A nanobody at the surface of T-cadherin

The target is a segment of T-cadherin with the sequence: SILATPILIPENQRPPFPRSVGKVIRSEGTEGAKFRLSGKGVDQDPKGIFRINEISGDVSVTRPLDREAIANYELEVEVTDLSGKIIDGPVRLDISVID

The starting binder is a nanobody with the sequence: QVQLVESGGGLAKPGGSLRLSCVATGTTGKIDAMGWYRQAPGKDRELVAEIFSSGDTIYADSVKGRFTISRDDAKNAVYLQMSDLKSEDTAVYYCNIWMGGKGYDYGSGIDYWGQGTRVTVSS

In silico complex, binder last:
Amino acid sequence: SILATPILIPENQRPPFPRSVGKVIRSEGTEGAKFRLSGKGVDQDPKGIFRINEISGDVSVTRPLDREAIANYELEVEVTDLSGKIIDGPVRLDISVID
Amino acid sequence: QVQLVESGGGLAKPGGSLRLSCVATGTTGKIDAMGWYRQAPGKDRELVAEIFSSGDTIYADSVKGRFTISRDDAKNAVYLQMSDLKSEDTAVYYCNIWMGGKGYDYGSGIDYWGQGTRVTVSS
């Protein structure tokens, strides 16, 4: 199973970037498997704001966030085998920009 | 084993141009995203530009219209053409790649970083 605890990020965070903001955990581990992240803020516009380390599950943000532009990101996390077949998830990962 | 080698930094005058290059070696998979970050003296590192395997690009607002990122997948290289340089562009520029993602160009992988190339813009 995948544990994707909601992440709260203050808006207008200062450097350094990229910056770790949370971690997704899989109870079975990731031996022979990879994390994948998708959604608005990742692979849908605005693209590239968030990333996940496919091995460790570490989630990072690449730039400061503007709550007036987008206050919440509703992302999905899944786990694939090395061929790309989904073997766990998807589960929701909610990221909220707070004052 | 993965190594990134930057080049093309140096001294420029305001209004001038420089072209940064970065070549990745030792890669074992597809490079999903390639990009440049910079760290100015006394400041923390910030995104400059990023280009994905799809060809999509992202630029920091401060460089839009002045910098152009491109990639050459045959060489595993990324380039940053910097034009109309300003003193605030003075920084160490770091090459970054994301690789290992399958079917996802934007959000998954492992970061690798270069050692940086210095750009100084001064009159």

Residues are numbered sequentially along each chain, not by an antibody scheme. The site centers on a target strand carrying R51, I52 and N53, with loop residues K47 and G48 before it and E54 and I55 after it. Nearby lie a second strand with F35 and L37, a loop with R63, and a proline-rich loop from P15 to P18.

The binder's CDR3 runs along the central strand, where its G107 and G109 form backbone hydrogen bonds. Its E50, in CDR2, and D111, in CDR3, pair with target R51, while framework residues Y37, D44, R45 and W113 meet the proline-rich loop. All structures and binding effects here are computed estimates that experiments have yet to confirm. Each trial is compared with the working design, the best so far, initially the starting nanobody.

The first trial is G107N, and predicted engagement of the target wanes. Binder G107 shares a backbone hydrogen bond with target I52, whereas the asparagine variant has no dependable pose. Glycine can approach closely and adopt backbone angles that other residues resist, so a side chain may crowd or distort this pairing. The edit is dropped.

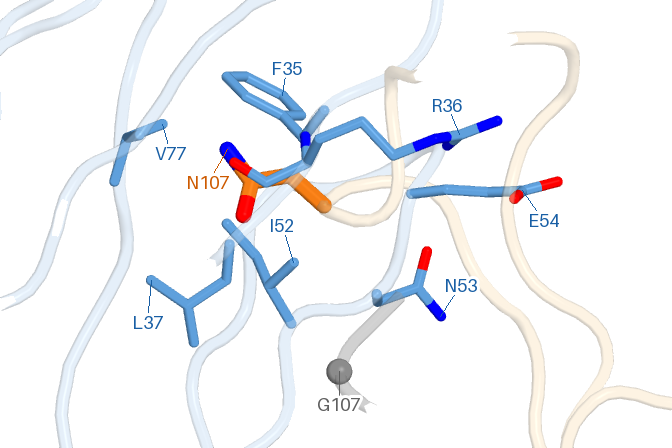
G107N is laid onto the earlier pose near target F35, I52 and E54, with the old side chain gray, the new one orange and target residues blue. Dashes in these pictures mark polar contacts in a single prediction; the text follows the consensus of the predictions, so the two can differ.

With E50K and G107A together, the modelled interaction is weakened. Lysine puts a positive charge where binder E50 forms a salt bridge with target R51, and alanine adds a methyl group at the backbone pairing with I52. Either could be responsible, and no reliable pose emerges to tell them apart. Neither is kept.

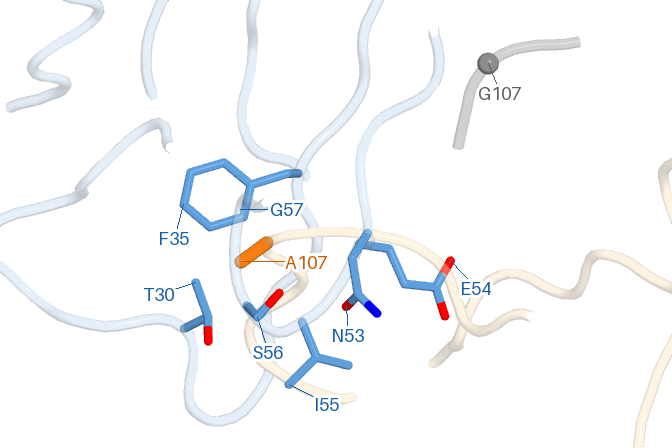
G107A is laid onto the earlier pose near target F35, N53 and E54.

For G107D, the affinity prediction points down. The glycine's hydrogen bond to target I52 gives way to an uncertain binding arrangement. Aspartate brings a negative charge near target E54, but neutral asparagine also fares badly, so the simpler inference is that the position needs glycine's size or flexibility. G107 stays.

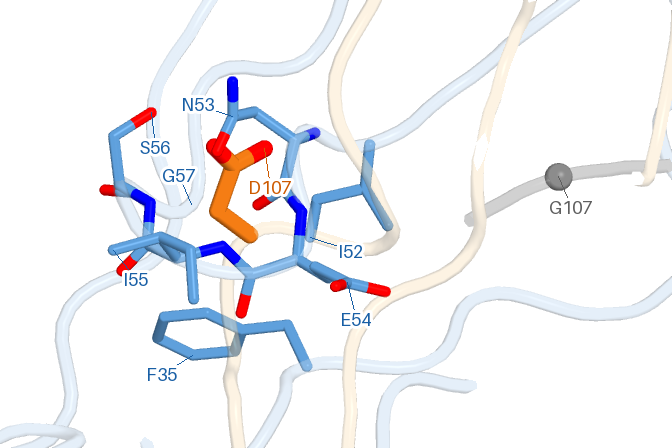
G107D is laid onto the earlier pose beside target I52, N53 and E54.

S108N is expected to leave binding about as it is. In CDR3, serine rests against target R36. Asparagine keeps that contact, reaches L37 and hydrogen-bonds to its backbone. The added bond brings no evident benefit, perhaps because a polar group must give up water to form it. The working design retains serine.

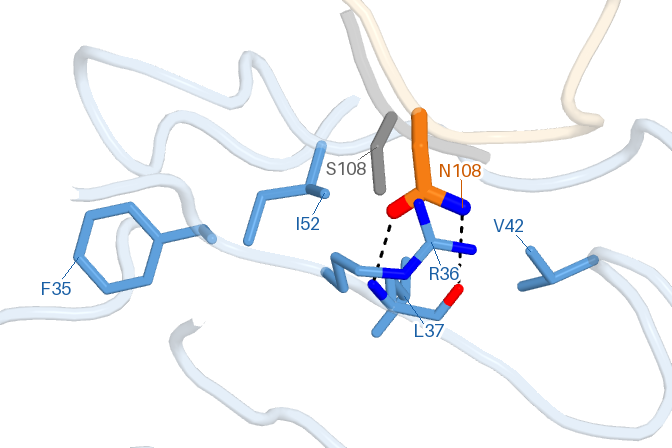
S108N is shown with target F35, R36 and L37.

As a result of Y106G and S108I, predicted affinity is lost. The first removes a CDR3 ring that lies against target V42, D43 and K47, and the second sets a branched hydrophobic group beside R36. Lost packing and new crowding are both plausible, but the variant cannot be placed with confidence. Both edits are discarded.

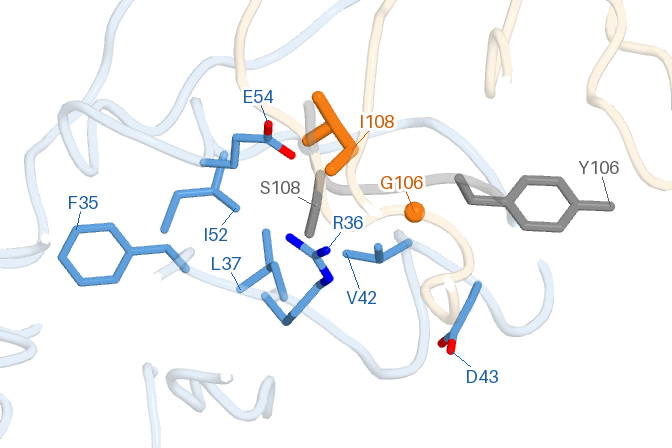
S108I and Y106G are laid onto the earlier pose near target R36, L37, V42 and D43.

When D56W is combined with W98Y, computed engagement declines. In CDR2, tryptophan removes the charge that pairs binder D56 with target K47. In CDR3, tyrosine replaces an indole lying against R51 and I52 with a smaller ring bearing a hydroxyl. The pose is unresolved and neither edit is tested alone, so the cause remains open. Neither is carried forward.

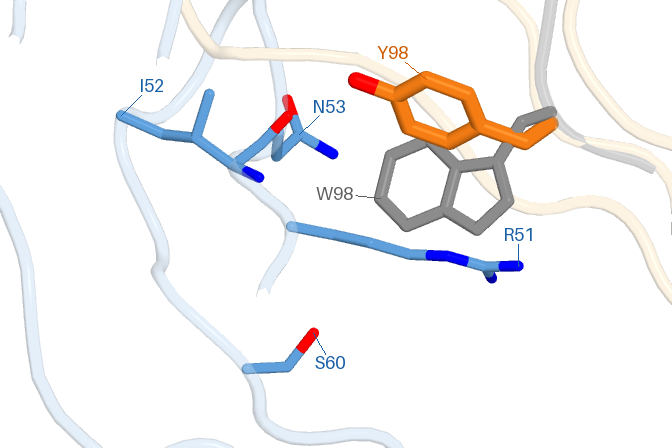
W98Y is laid onto the earlier pose near target R51, I52 and N53.

In the variant with W98R and I110T, the interaction is predicted to be weaker. Arginine brings a positive charge to a position facing target R51, which may repel it. Threonine shortens the CDR3 side chain that covers target E54 and I55 and makes it more polar. No trustworthy pose is available to check either explanation, and the pair is set aside.

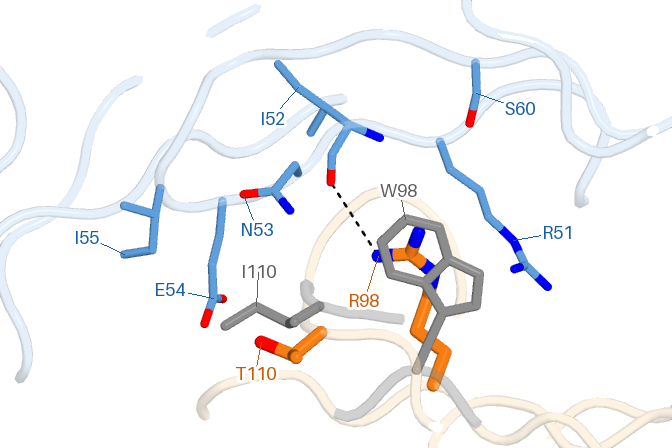
W98R and I110T are shown with target R51, I52, E54 and I55.

The pairing of D56N with I110T registers a fall in predicted affinity, and its placement on the target is uncertain. Asparagine keeps the shape of binder D56 but lacks the charge for a salt bridge with target K47. Threonine again reduces the hydrophobic surface offered to E54 and I55. Two losses with I110T cast suspicion on it without isolating it, and both original residues stay.

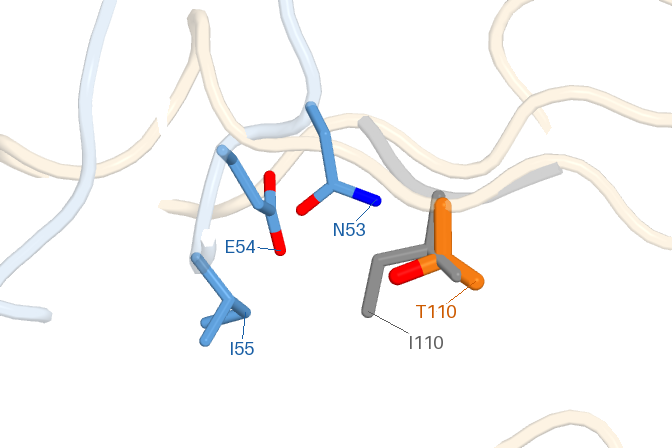
I110T is laid onto the earlier pose beside target N53, E54 and I55.

G109Y is expected to weaken binding. Binder G109 makes backbone hydrogen bonds with both target I52 and E54, and the tyrosine variant settles into no convincing pose. Two backbones lying this close probably leave little room for an aromatic ring. The glycine is retained.

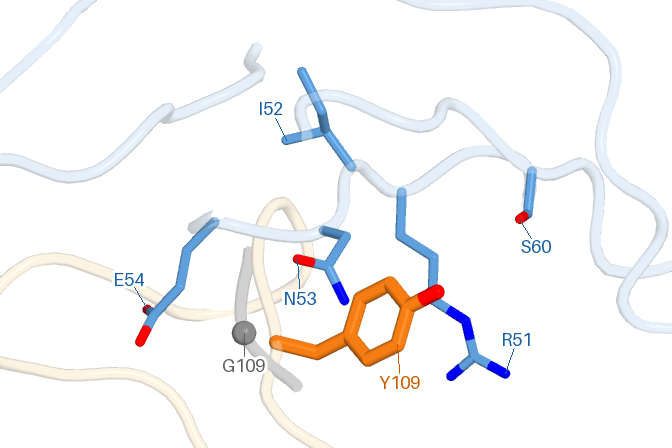
G109Y is shown with target R51, I52, N53 and E54.

As a result of W98F, a great deal of predicted affinity is gained. Tryptophan touches target R51 and I52, while phenylalanine rests on R51 alone, so a tally of contacts does not explain the gain. An aromatic face suits the flat, charged end of arginine, and a compact ring with no polar group may fit better among the acidic binder residues around R51. W98F enters the working design.

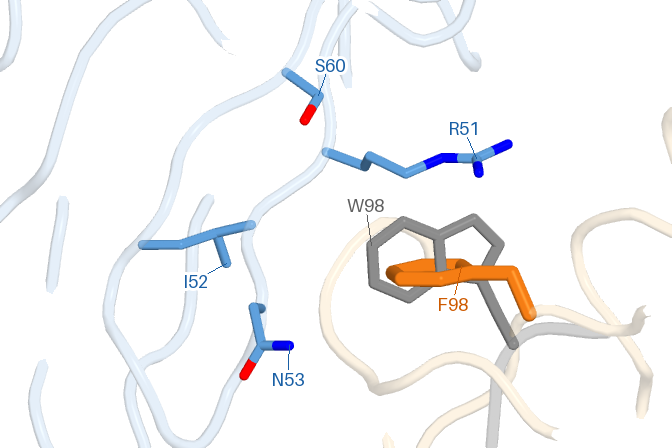
W98F is shown with target R51, I52 and N53.

With E50D, modelled engagement of the target drops sharply. Binder E50 forms a salt bridge with target R51, and the aspartate variant lacks a credible pose. The charge is the same but the side chain is one methylene shorter, which suggests that the carboxylate needs glutamate's reach. E50 stays.

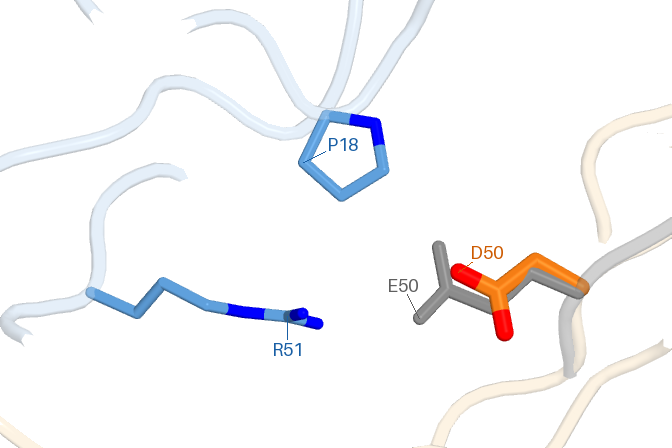
E50D is laid onto the earlier pose near target P18 and R51.

In the variant with Y104M and S108Y, the computed interaction is greatly weakened, and no pose can be assigned reliably. Binder Y104, in CDR3, only grazes target E54, while S108 in the current working design hydrogen-bonds to the backbone of L37. A large ring between the two CDR3 glycines could disturb their strand pairing, although a contribution from methionine cannot be excluded. Both edits are dropped.

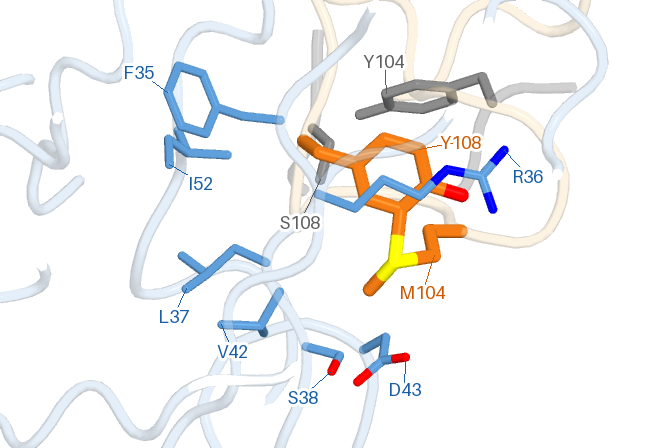
S108Y and Y104M are shown with target R36, L37, V42 and D43.

For D56T with I58S, the affinity prediction points up. Binder D56 no longer has a stable target contact in the working design, and threonine makes none either. At position 58, also in CDR2, packing against target R63 is replaced by a hydrogen bond to it. Binder E50 gains a salt bridge with R63 and binder L47 comes to rest against it, while Y106 loses contact with target K47. A small polar residue may give R63 access to better partners, though the edits are not tested separately. Both are carried forward.

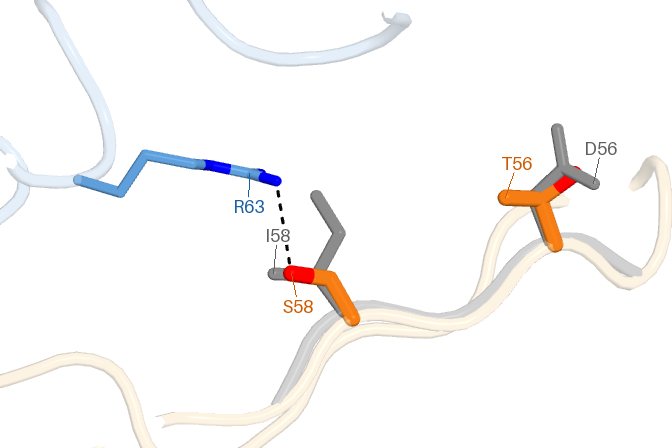
I58S and D56T are shown with target R63, with the old binder laid onto the new pose.

The reversion F98W is expected to weaken binding severely. Tryptophan again touches both target R51 and I52, but binder D111 loses its salt bridge with R51. The larger ring may disturb the arginine's partners, although the starting design accommodates both tryptophan and that bridge. Phenylalanine is thus favored in two backgrounds, and it stays.

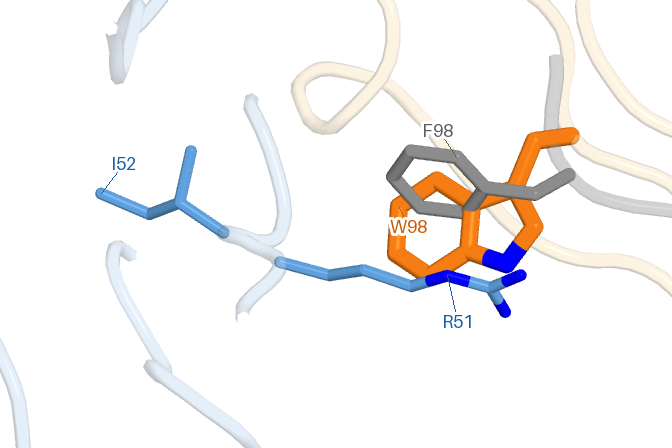
F98W is shown with target R51 and I52.

As a result of S54D, predicted affinity is neither appreciably gained nor lost. This CDR2 serine just brushes target K47, and aspartate forms a salt bridge with it. An ion pair with a flexible lysine may do little more than repay the cost of shedding water. The edit is not adopted.

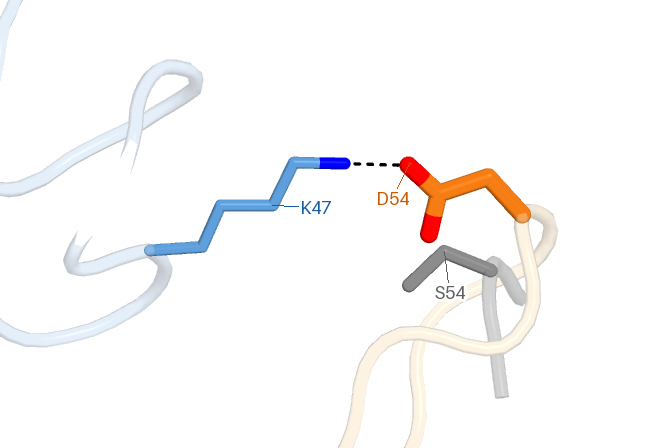
S54D is shown with target K47.

With S108G, predicted engagement intensifies. Serine's hydrogen bond to the backbone of target L37 disappears, leaving glycine in light contact with F35, L37, I52 and E54, and binder L47 loses its contact with R63. These changes do not by themselves explain the gain. A run of three glycines may let CDR3 settle more easily along the strand, which is consistent with no larger residue helping here. The edit is kept.

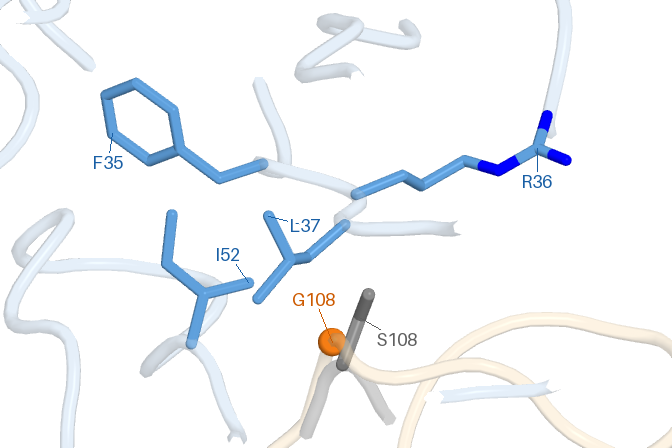
S108G is shown with target F35, R36, L37 and I52.

The best design overall carries D56T, I58S, W98F and S108G. It is predicted to bind far better than the starting nanobody, with a confidently modelled interface, and its sequence is: QVQLVESGGGLAKPGGSLRLSCVATGTTGKIDAMGWYRQAPGKDRELVAEIFSSGTTSYADSVKGRFTISRDDAKNAVYLQMSDLKSEDTAVYYCNIFMGGKGYDYGGGIDYWGQGTRVTVSS

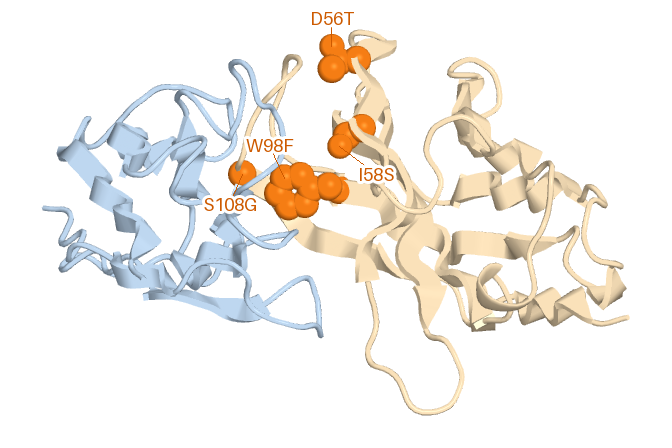
The final complex shows the target in pale blue and the binder in pale orange, with side chains that differ from the start as orange spheres.

The predictions favor a binder organized around target R51 and the backbone next to it. In the best design, binder E50 and D111 form salt bridges with R51, N96 hydrogen-bonds to it and F98 lies against it. Position 50 does best with a full-length glutamate, and position 98 with phenylalanine. Glycines at 107 and 109 pair with the target backbone at I52 and E54, and glycine is preferred between them too.

Around this core, target R63 takes a hydrogen bond from binder S58 and a salt bridge from E50. Binder I110 covers target E54 and I55, F52 rests on K47 and G48, and Y37, D44, R45 and W113 hold the proline-rich loop, though none of these is varied alone. The predictions argue against side chains at 107 or 109, tryptophan at 98 and a shortened acid at 50, and less certainly against bulk at 108 or a positive charge facing R51. Extra polar contacts to target L37 or K47 bring no predicted advantage in themselves.